Substitutions in a minibinder against RfaH

Target, the transcriptional activator RfaH from Comamonadaceae: MNIALSRVEPSEPSKGESDEQGWYVAYTQPQREQLAQINLTLQGFEAYLCQYKTFKKSPDGLMAVLQPMFPRYIFFRPTHAGQSISVVRSTRGISFVLRFGLIPALLKPEELRMIKALESAQNQVDVGETSPFQPGLRVRLQNCGLNGLEGLVHSVSSKRVTLLIQLLGREKKLQLEHHQVELLDQ

Starting binder, 64 residues: QSKEFKEVAKDLALFASMYDDLEEIYKKNVKNPKLKKLFEKVFKIFDRLFDEGFEELEELKEEQ

Here is the predicted structure of the unmutated complex.
Amino acid sequence: MNIALSRVEPSEPSKGESDEQGWYVAYTQPQREQLAQINLTLQGFEAYLCQYKTFKKSPDGLMAVLQPMFPRYIFFRPTHAGQSISVVRSTRGISFVLRFGLIPALLKPEELRMIKALESAQNQVDVGETSPFQPGLRVRLQNCGLNGLEGLVHSVSSKRVTLLIQLLGREKKLQLEHHQVELLDQ
Amino acid sequence: QSKEFKEVAKDLALFASMYDDLEEIYKKNVKNPKLKKLFEKVFKIFDRLFDEGFEELEELKEEQ
Repeated sequence: MNIALSRVEPSEPSKGESDEQGWYVAYTQPQREQLAQINLTLQGFEAYLCQYKTFKKSPDGLMAVLQPMFPRYIFFRPTHAGQSISVVRSTRGISFVLRFGLIPALLKPEELRMIKALESAQNQVDVGETSPFQPGLRVRLQNCGLNGLEGLVHSVSSKRVTLLIQLLGREKKLQLEHHQVELLDQ
Repeated sequence: QSKEFKEVAKDLALFASMYDDLEEIYKKNVKNPKLKKLFEKVFKIFDRLFDEGFEELEELKEEQ
């Protein structure tokens, strides 16, 4: 909560104030978004990289990783008066700053807040919508005492996969870790 | 065509390429209807940026 400062400043529109300051758009080199973010920050800019959580298979199971929601896009703005953006075109990880002729492209503050709202909403999405283990897919058990048994995905969470299996003529729900299940449908 | 026209046209072409990449990511990653609606609002932001570039290009063409 920005009690003291935001109560005074956001109610008055004025040119050049940080609350009214727009955001510039830069295009990064491929797969260099986080490098660009780090270097922009080291140069004193505020840098925003829109990211979402996804899962990557590793020897120890599924790992949560952050990936750019808009690959190669990064947003930035000066943090103090008089800070020039001219250096950004040579910032490590940056390919170019979006501009049309002499005029850099600019996002309004409310537009960047909308992009941040999208990031927040994406991060609250049930992992079941992004996991490779979607309900109804066929799987085989591994790294457990029931290796080779097949079942259907019932549901998934960030840490567990719930399966439907046939055991002794009955359908059973079994909850396993992601690395204990191998996807059979591609 | 002027030097300024060529520079704006180049910048606009680069932006169009970036925008195509964004559309591919949108189609691939957005299945939730609530998120889809938010994505569409974000695409309107990029549409506005493209329109600004195109307007600049048209203004430079009229100066010829």

The site is largely hydrophobic. The binder's first helix lies against target Y27, F70, P71, Y73, F96 and the loop from L98 to G101. Its second helix covers target M69 and F70, the loop around L107, and the helical stretch from E111 to V125.

All structures and binding outcomes here are predicted from modeled complexes, not measured. Each mutant is made from the parent, the best design so far, and compared with it.

1. I25V in the binder leaves predicted binding about as it is. Both isoleucine and valine rest on target P71, so the smaller side chain appears sufficient for this contact. Binder I45 loses touch with target M114 at no evident cost. The starting design remains the parent.

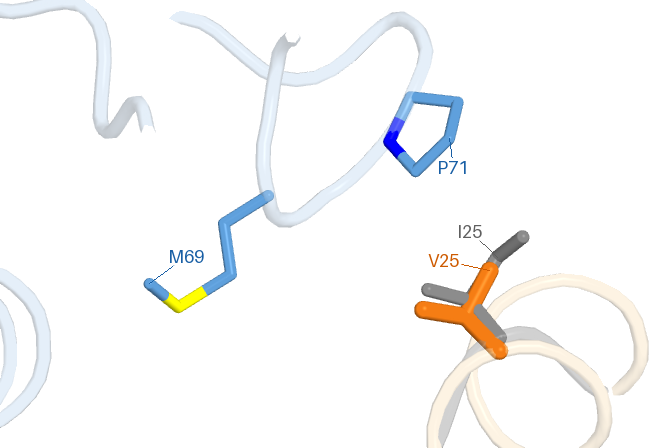
I25V near target M69 and P71, with the old side chain gray, the new one orange and target residues blue. Here and below, any dashes link polar atoms that lie close in one sampled model; the text goes by what most predictions agree on, which may be fewer bonds.

2. Once K41I is introduced, the predicted interaction strengthens greatly. Lysine lies against target M114, whereas isoleucine reaches both M114 and L118. A branched hydrocarbon probably suits this nonpolar helix face better than a flexible chain with a charged tip. Nearby, binder L35, K37 and L38 gain contacts with target M69, L118 and F70, respectively, although binder I45 leaves target M114. This mutant becomes the parent.

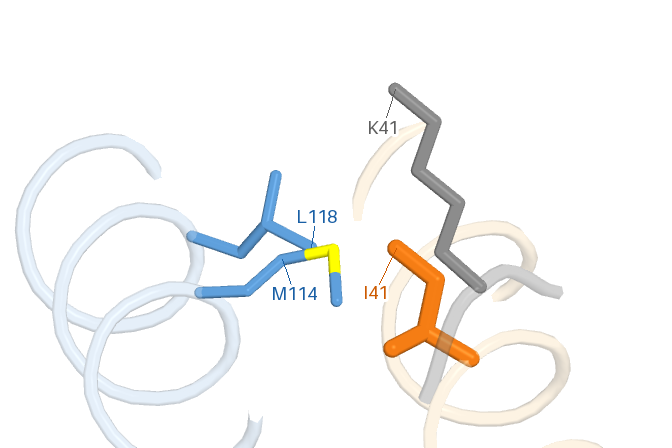
K41I beside target M114 and L118.

3. Predicted affinity for D11V+I45F shows no real departure from the parent. Valine gives up the aspartate's hydrogen bond to the backbone of target G101, but keeps target R99 and F100 and adds L98. Phenylalanine at 45 stays on target E111 and trades L107 and I115 for M114. The binder shifts, with its L14 taking over contacts to target Y27 and a hydrogen bond to Y73 from its M18. Gains and losses may cancel, and neither substitution is kept.

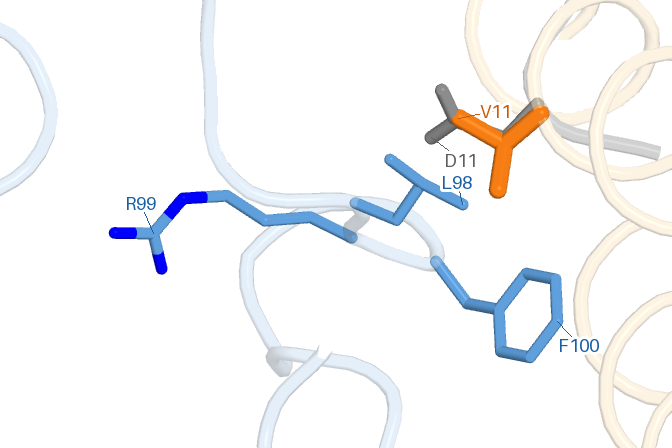
D11V with target L98, R99 and F100, the old binder superimposed on the new pose.

4. When D11N is introduced into the parent, predicted binding declines. Asparagine touches target L98 and hydrogen-bonds to the backbone of R99 instead of G101. The binder repositions, its F15 leaving target F100 and its M18 moving from target Y27 to F70. Despite its similar shape, the amide seems to seat the first helix less favorably than the carboxylate does. D11 stays.

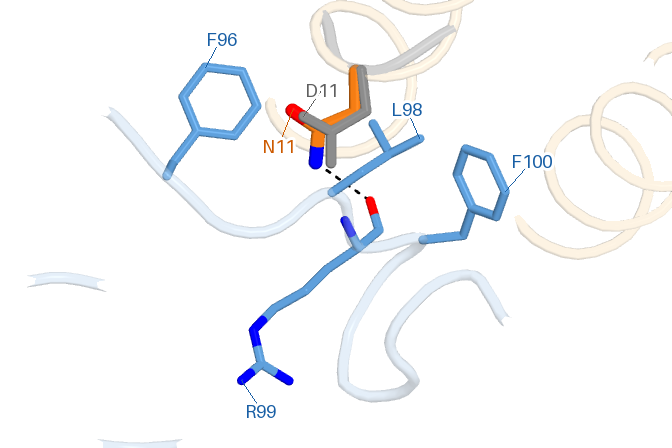
D11N with target F96, L98, R99 and F100, the old binder superimposed on the new pose.

5. K44A in the binder has little effect on predicted binding. Neither lysine nor alanine makes lasting contact with the target, and alanine is comfortable in a helix, which plausibly explains the tolerance. The parent is unchanged.

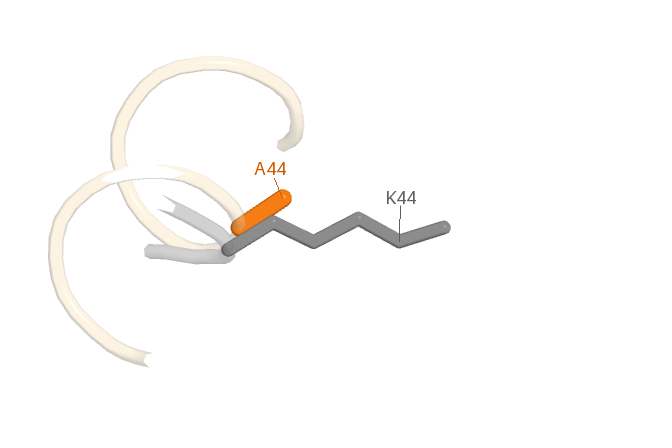
K44A, with no target residue near enough to be drawn.

6. Once D21E is introduced, the predicted interaction persists essentially unaltered. Aspartate only grazes target Y27, while the longer glutamate forms a hydrogen bond with it. Such a bond may earn little because both partners could otherwise bond with water. The substitution is not kept.

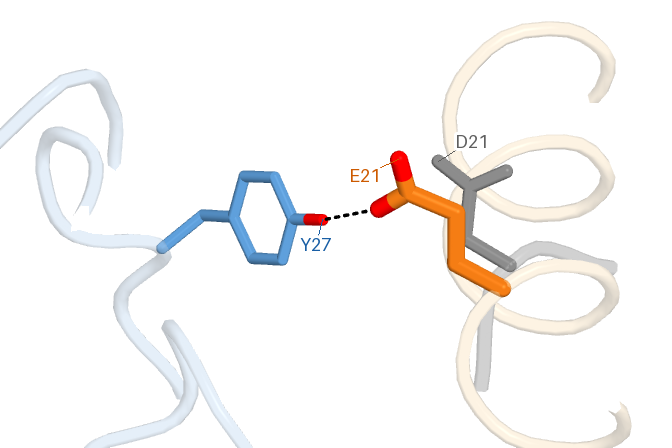
D21E beside target Y27.

7. Predicted affinity for V8T+L38M falls below the parent's. Threonine keeps the valine's contact with target F100 and adds a hydrogen bond to the G101 backbone, while binder D11 loses F100. Methionine at 38 holds target M69 and L118 and reaches E119, but lacks the leucine's contacts with F70 and I115. That lost hydrophobic packing is a plausible cause, though the two substitutions cannot be separated. Both are dropped.

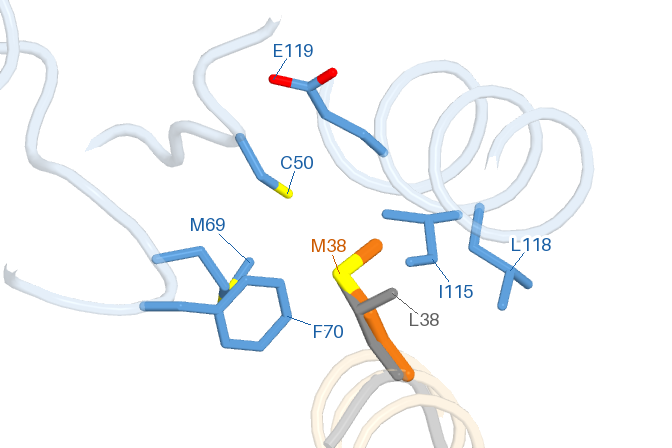
L38M among target C50, M69, F70, I115, L118 and E119.

8. When F46V+G53M is introduced, predicted binding declines sharply. The model cannot place this mutant on the target with confidence, so its contacts are unknown. In the parent, F46 lies against target Y73 and G53 just brushes target F100. Valine could leave a gap where the aromatic ring sat, and methionine could crowd a spot that glycine leaves open. The parent stands.

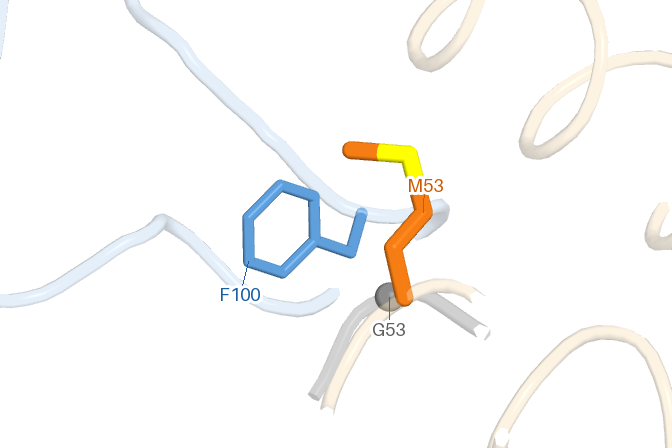
G53M near target F100.

9. I25V+E52L in the binder strengthens predicted binding. Valine again keeps the contact with target P71, and binder position 52 has no persistent target contact as either glutamate or leucine. Binder E56 newly rests on target I103. Since I25V alone was neutral in the starting design, E52L may contribute indirectly, but it is never tested alone and the contacts offer no clear explanation. Both substitutions join K41I in the new parent.

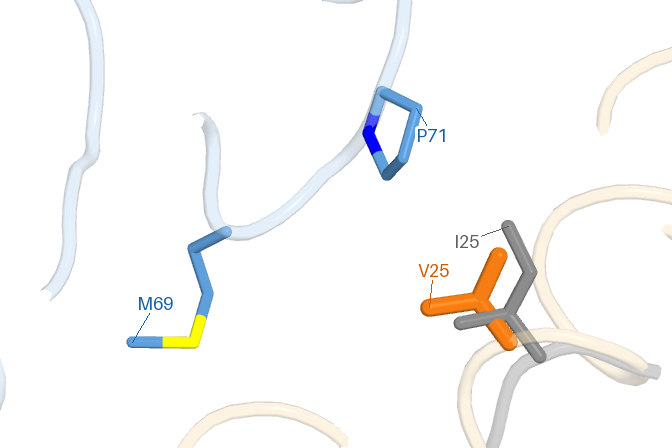
I25V near target M69 and P71.

10. Once K28E+I41E is introduced, the predicted interaction weakens greatly. Binder position 28 stays clear of the target with either charge. Glutamate at 41 retains target M114 but loses L118, and the binder shifts, its M18 leaving target Y27 and F96 for F70 and F75. A charge on this nonpolar patch is the likely problem, consistent with mutant 2, although K28E may contribute. Neither is kept.

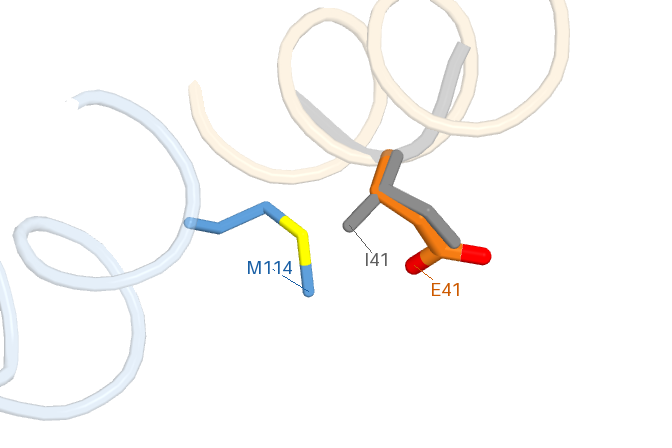
I41E beside target M114, the old binder superimposed on the new pose.

11. Predicted affinity for I45N+E56M is far below the parent's. Asparagine keeps only target E111, giving up the isoleucine's packing against L107 and I115. Methionine at 56 stays on target I103 and adds F100, while binder K34 and L38 lose target V125 and F70. Phenylalanine at 45 also lost L107 and I115 in mutant 3 without a net penalty, so the trouble may be a small polar group in a hydrophobic spot. The pair is dropped.

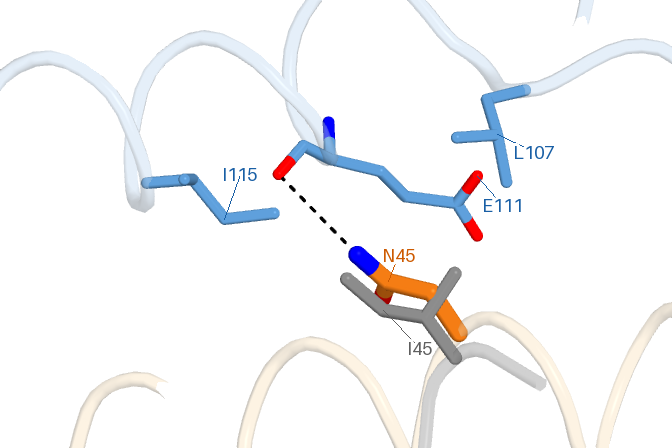
I45N with target L107, E111 and I115.

12. When L38H is introduced into the parent, predicted binding declines. Histidine retains target M69 and L118 and hydrogen-bonds to the backbone of L118 and E119, and binder L35 picks up target Y52. However, the leucine's contacts with target F70 and I115 disappear, as they did with methionine. The new polar bonds apparently do not repay the lost packing. L38 stays.

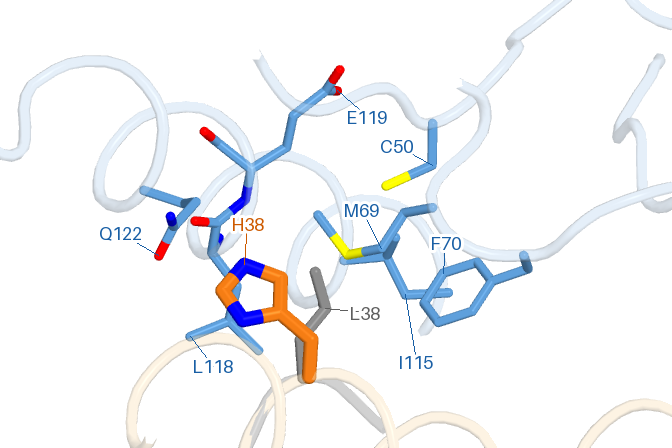
L38H among target M69, F70, I115, L118, E119 and Q122.

13. D11Q+E40P in the binder greatly weakens predicted binding. Like asparagine, glutamine bonds to the backbone of target R99 instead of G101, though it also lies against L98, R99 and F100. Binder position 40 makes no lasting target contact before or after, but proline lacks a backbone amide hydrogen and may distort the second helix. The pose changes, and binder K34 and L38 lose target V125 and F70. Either substitution could do harm, and both are discarded.

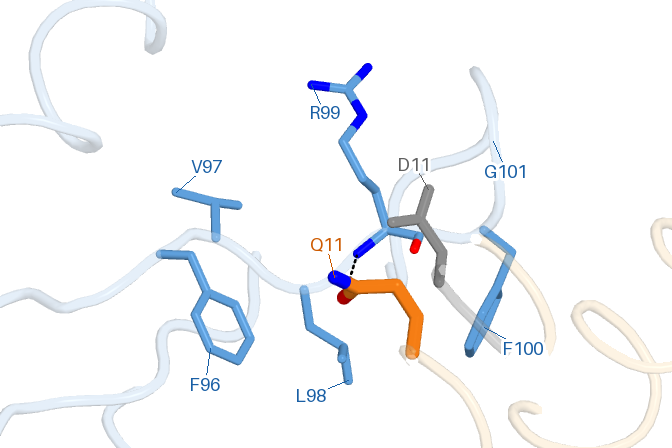
D11Q beside the target segment from F96 to G101.

14. Once F39I+R48K is introduced, the predicted interaction becomes much weaker. Isoleucine no longer holds the phenylalanine's contacts with target M69 and F70. Lysine at 48 preserves the salt bridge to target E111 and remains near the like charge of K108, but loses the arginine's packing on K108 and its hydrogen bond to the L106 backbone. Binder K34 also leaves target V125. Each substitution removes interactions, so the blame cannot be assigned. The parent is retained.

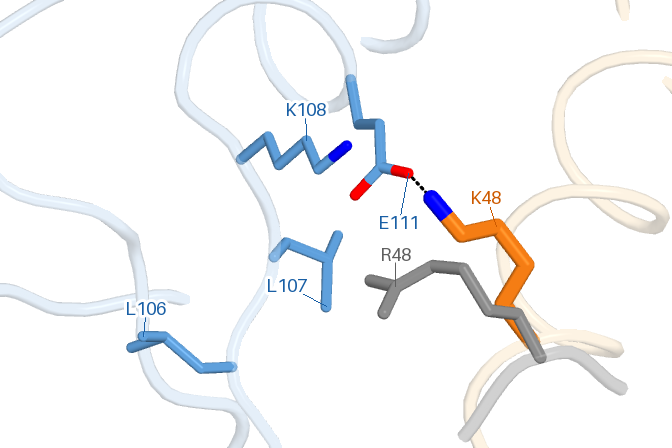
R48K with target L106, L107, K108 and E111.

15. Predicted affinity for L12F+R48A drops far below the parent's. Phenylalanine at 12 only skims target F100, where leucine was well seated. Alanine removes all of the arginine's interactions, including the salt bridge to target E111. Binder D11 gains a salt bridge to target R99 and binder D21 a hydrogen bond to target Y27, but other contacts with target F100, I103 and V125 are lost. With mutant 14, this suggests that R48 matters, though neither isolates it. The pair is not kept.

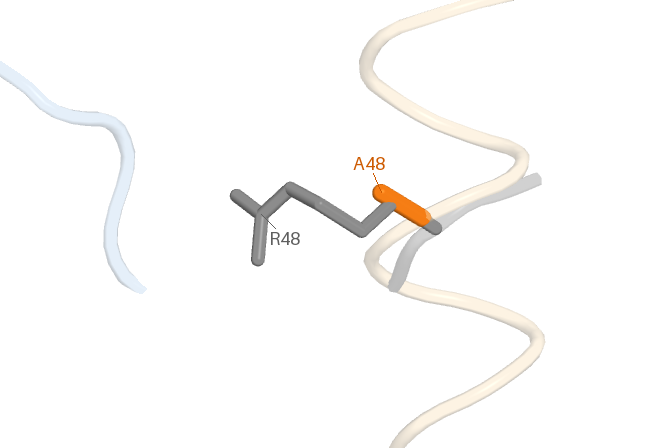
R48A, the old binder superimposed on the new pose, with no target residue near enough to be drawn.

16. When L35I+L38T is introduced, predicted binding holds roughly steady. Isoleucine at 35 keeps target Q122 and exchanges M69 for Y52, and binder E7 gains target G101. Threonine at 38 loses target I115 but retains M69, F70 and L118. Methionine and histidine both lost F70, so that contact may matter more than strict hydrophobicity here, unless L35I is compensating. The parent is unchanged.

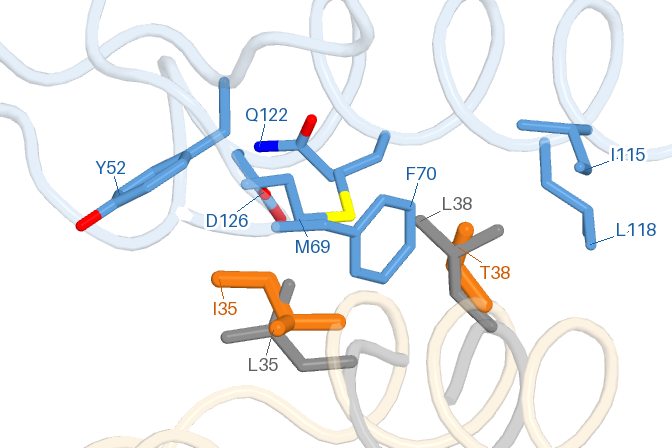
L35I and L38T with target Y52, M69, F70, I115, L118, Q122 and D126.

17. E56K in the binder leaves predicted binding much as it is. Glutamate and lysine both lie against target I103. Since reversing the charge makes little difference, the contact probably relies on the hydrocarbon stem that both side chains have. E56 stays.

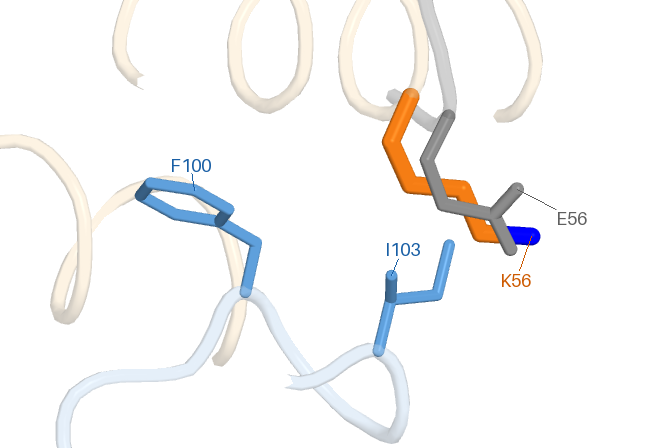
E56K near target F100 and I103.

18. Once E7N+L12W is introduced, the predicted interaction weakens. Asparagine loses the glutamate's marginal contact with target G101, while tryptophan rests on target F100 as leucine did. These small contact changes do not explain the decline, though a large ring at 12 may fit poorly, as mutant 15 also hints. Neither substitution is kept.

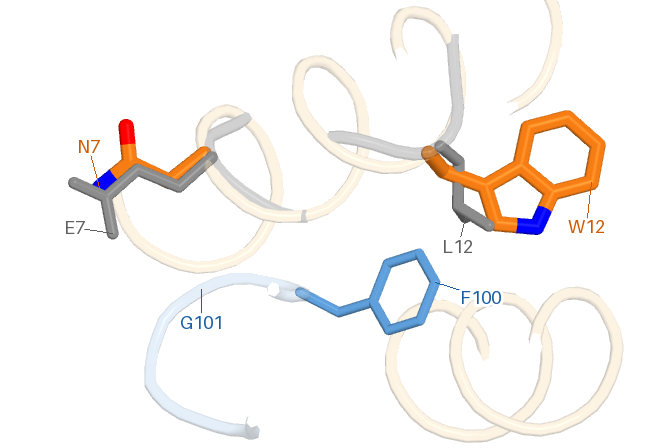
E7N and L12W near target F100 and G101.

The best design is mutant 9, which carries I25V+K41I+E52L. It is predicted to bind far better than the starting design, with a confidently modeled interface.

Final binder: QSKEFKEVAKDLALFASMYDDLEEVYKKNVKNPKLKKLFEIVFKIFDRLFDLGFEELEELKEEQ

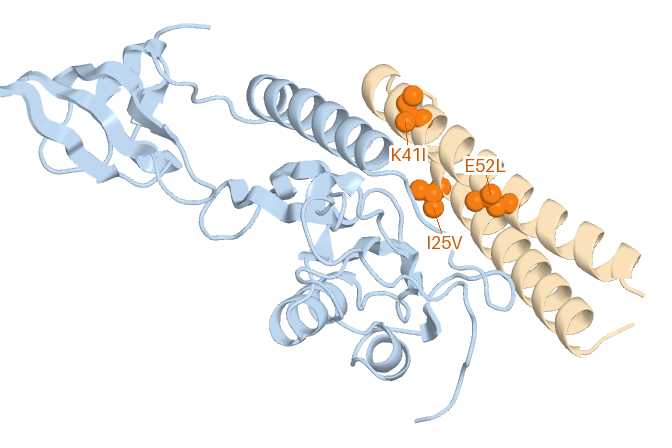
The final complex, with the target pale blue, the binder pale orange and side chains that differ from the start as orange spheres.

Against this target, the predictions favor a continuous hydrophobic face with a few well-placed polar anchors. The clearest preference is at binder position 41, where isoleucine covers target M114 and L118 and outperforms lysine. Around it, binder L38, F39 and V42 gather on target F70, I45 fills the space by target L107 and I115, and F46 meets target Y73 and F75. On the first helix, binder V8, L12 and F15 pack against target F100, while L14, M18 and L22 cover target F96, Y27 and Y73. Either valine or isoleucine serves at binder 25, against target P71.

The favored anchors are binder D11, bonded to the backbone of target G101, and binder R48, which links the backbone of target L106 with the carboxylate of E111. Binder positions 21, 44 and 56 tolerate the substitutions tried, and leucine at 52 accompanies a gain without directly engaging the target.

The predictions argue against asparagine at binder 11 and histidine at 38. With less certainty, because the evidence comes from paired substitutions, they also disfavor glutamate at 41, asparagine at 45, smaller side chains at 39, 46 or 48, large rings at 12, bulk at 53 and proline within the second helix. An added hydrogen bond is not enough to improve predicted binding, especially when it comes at the cost of hydrophobic packing.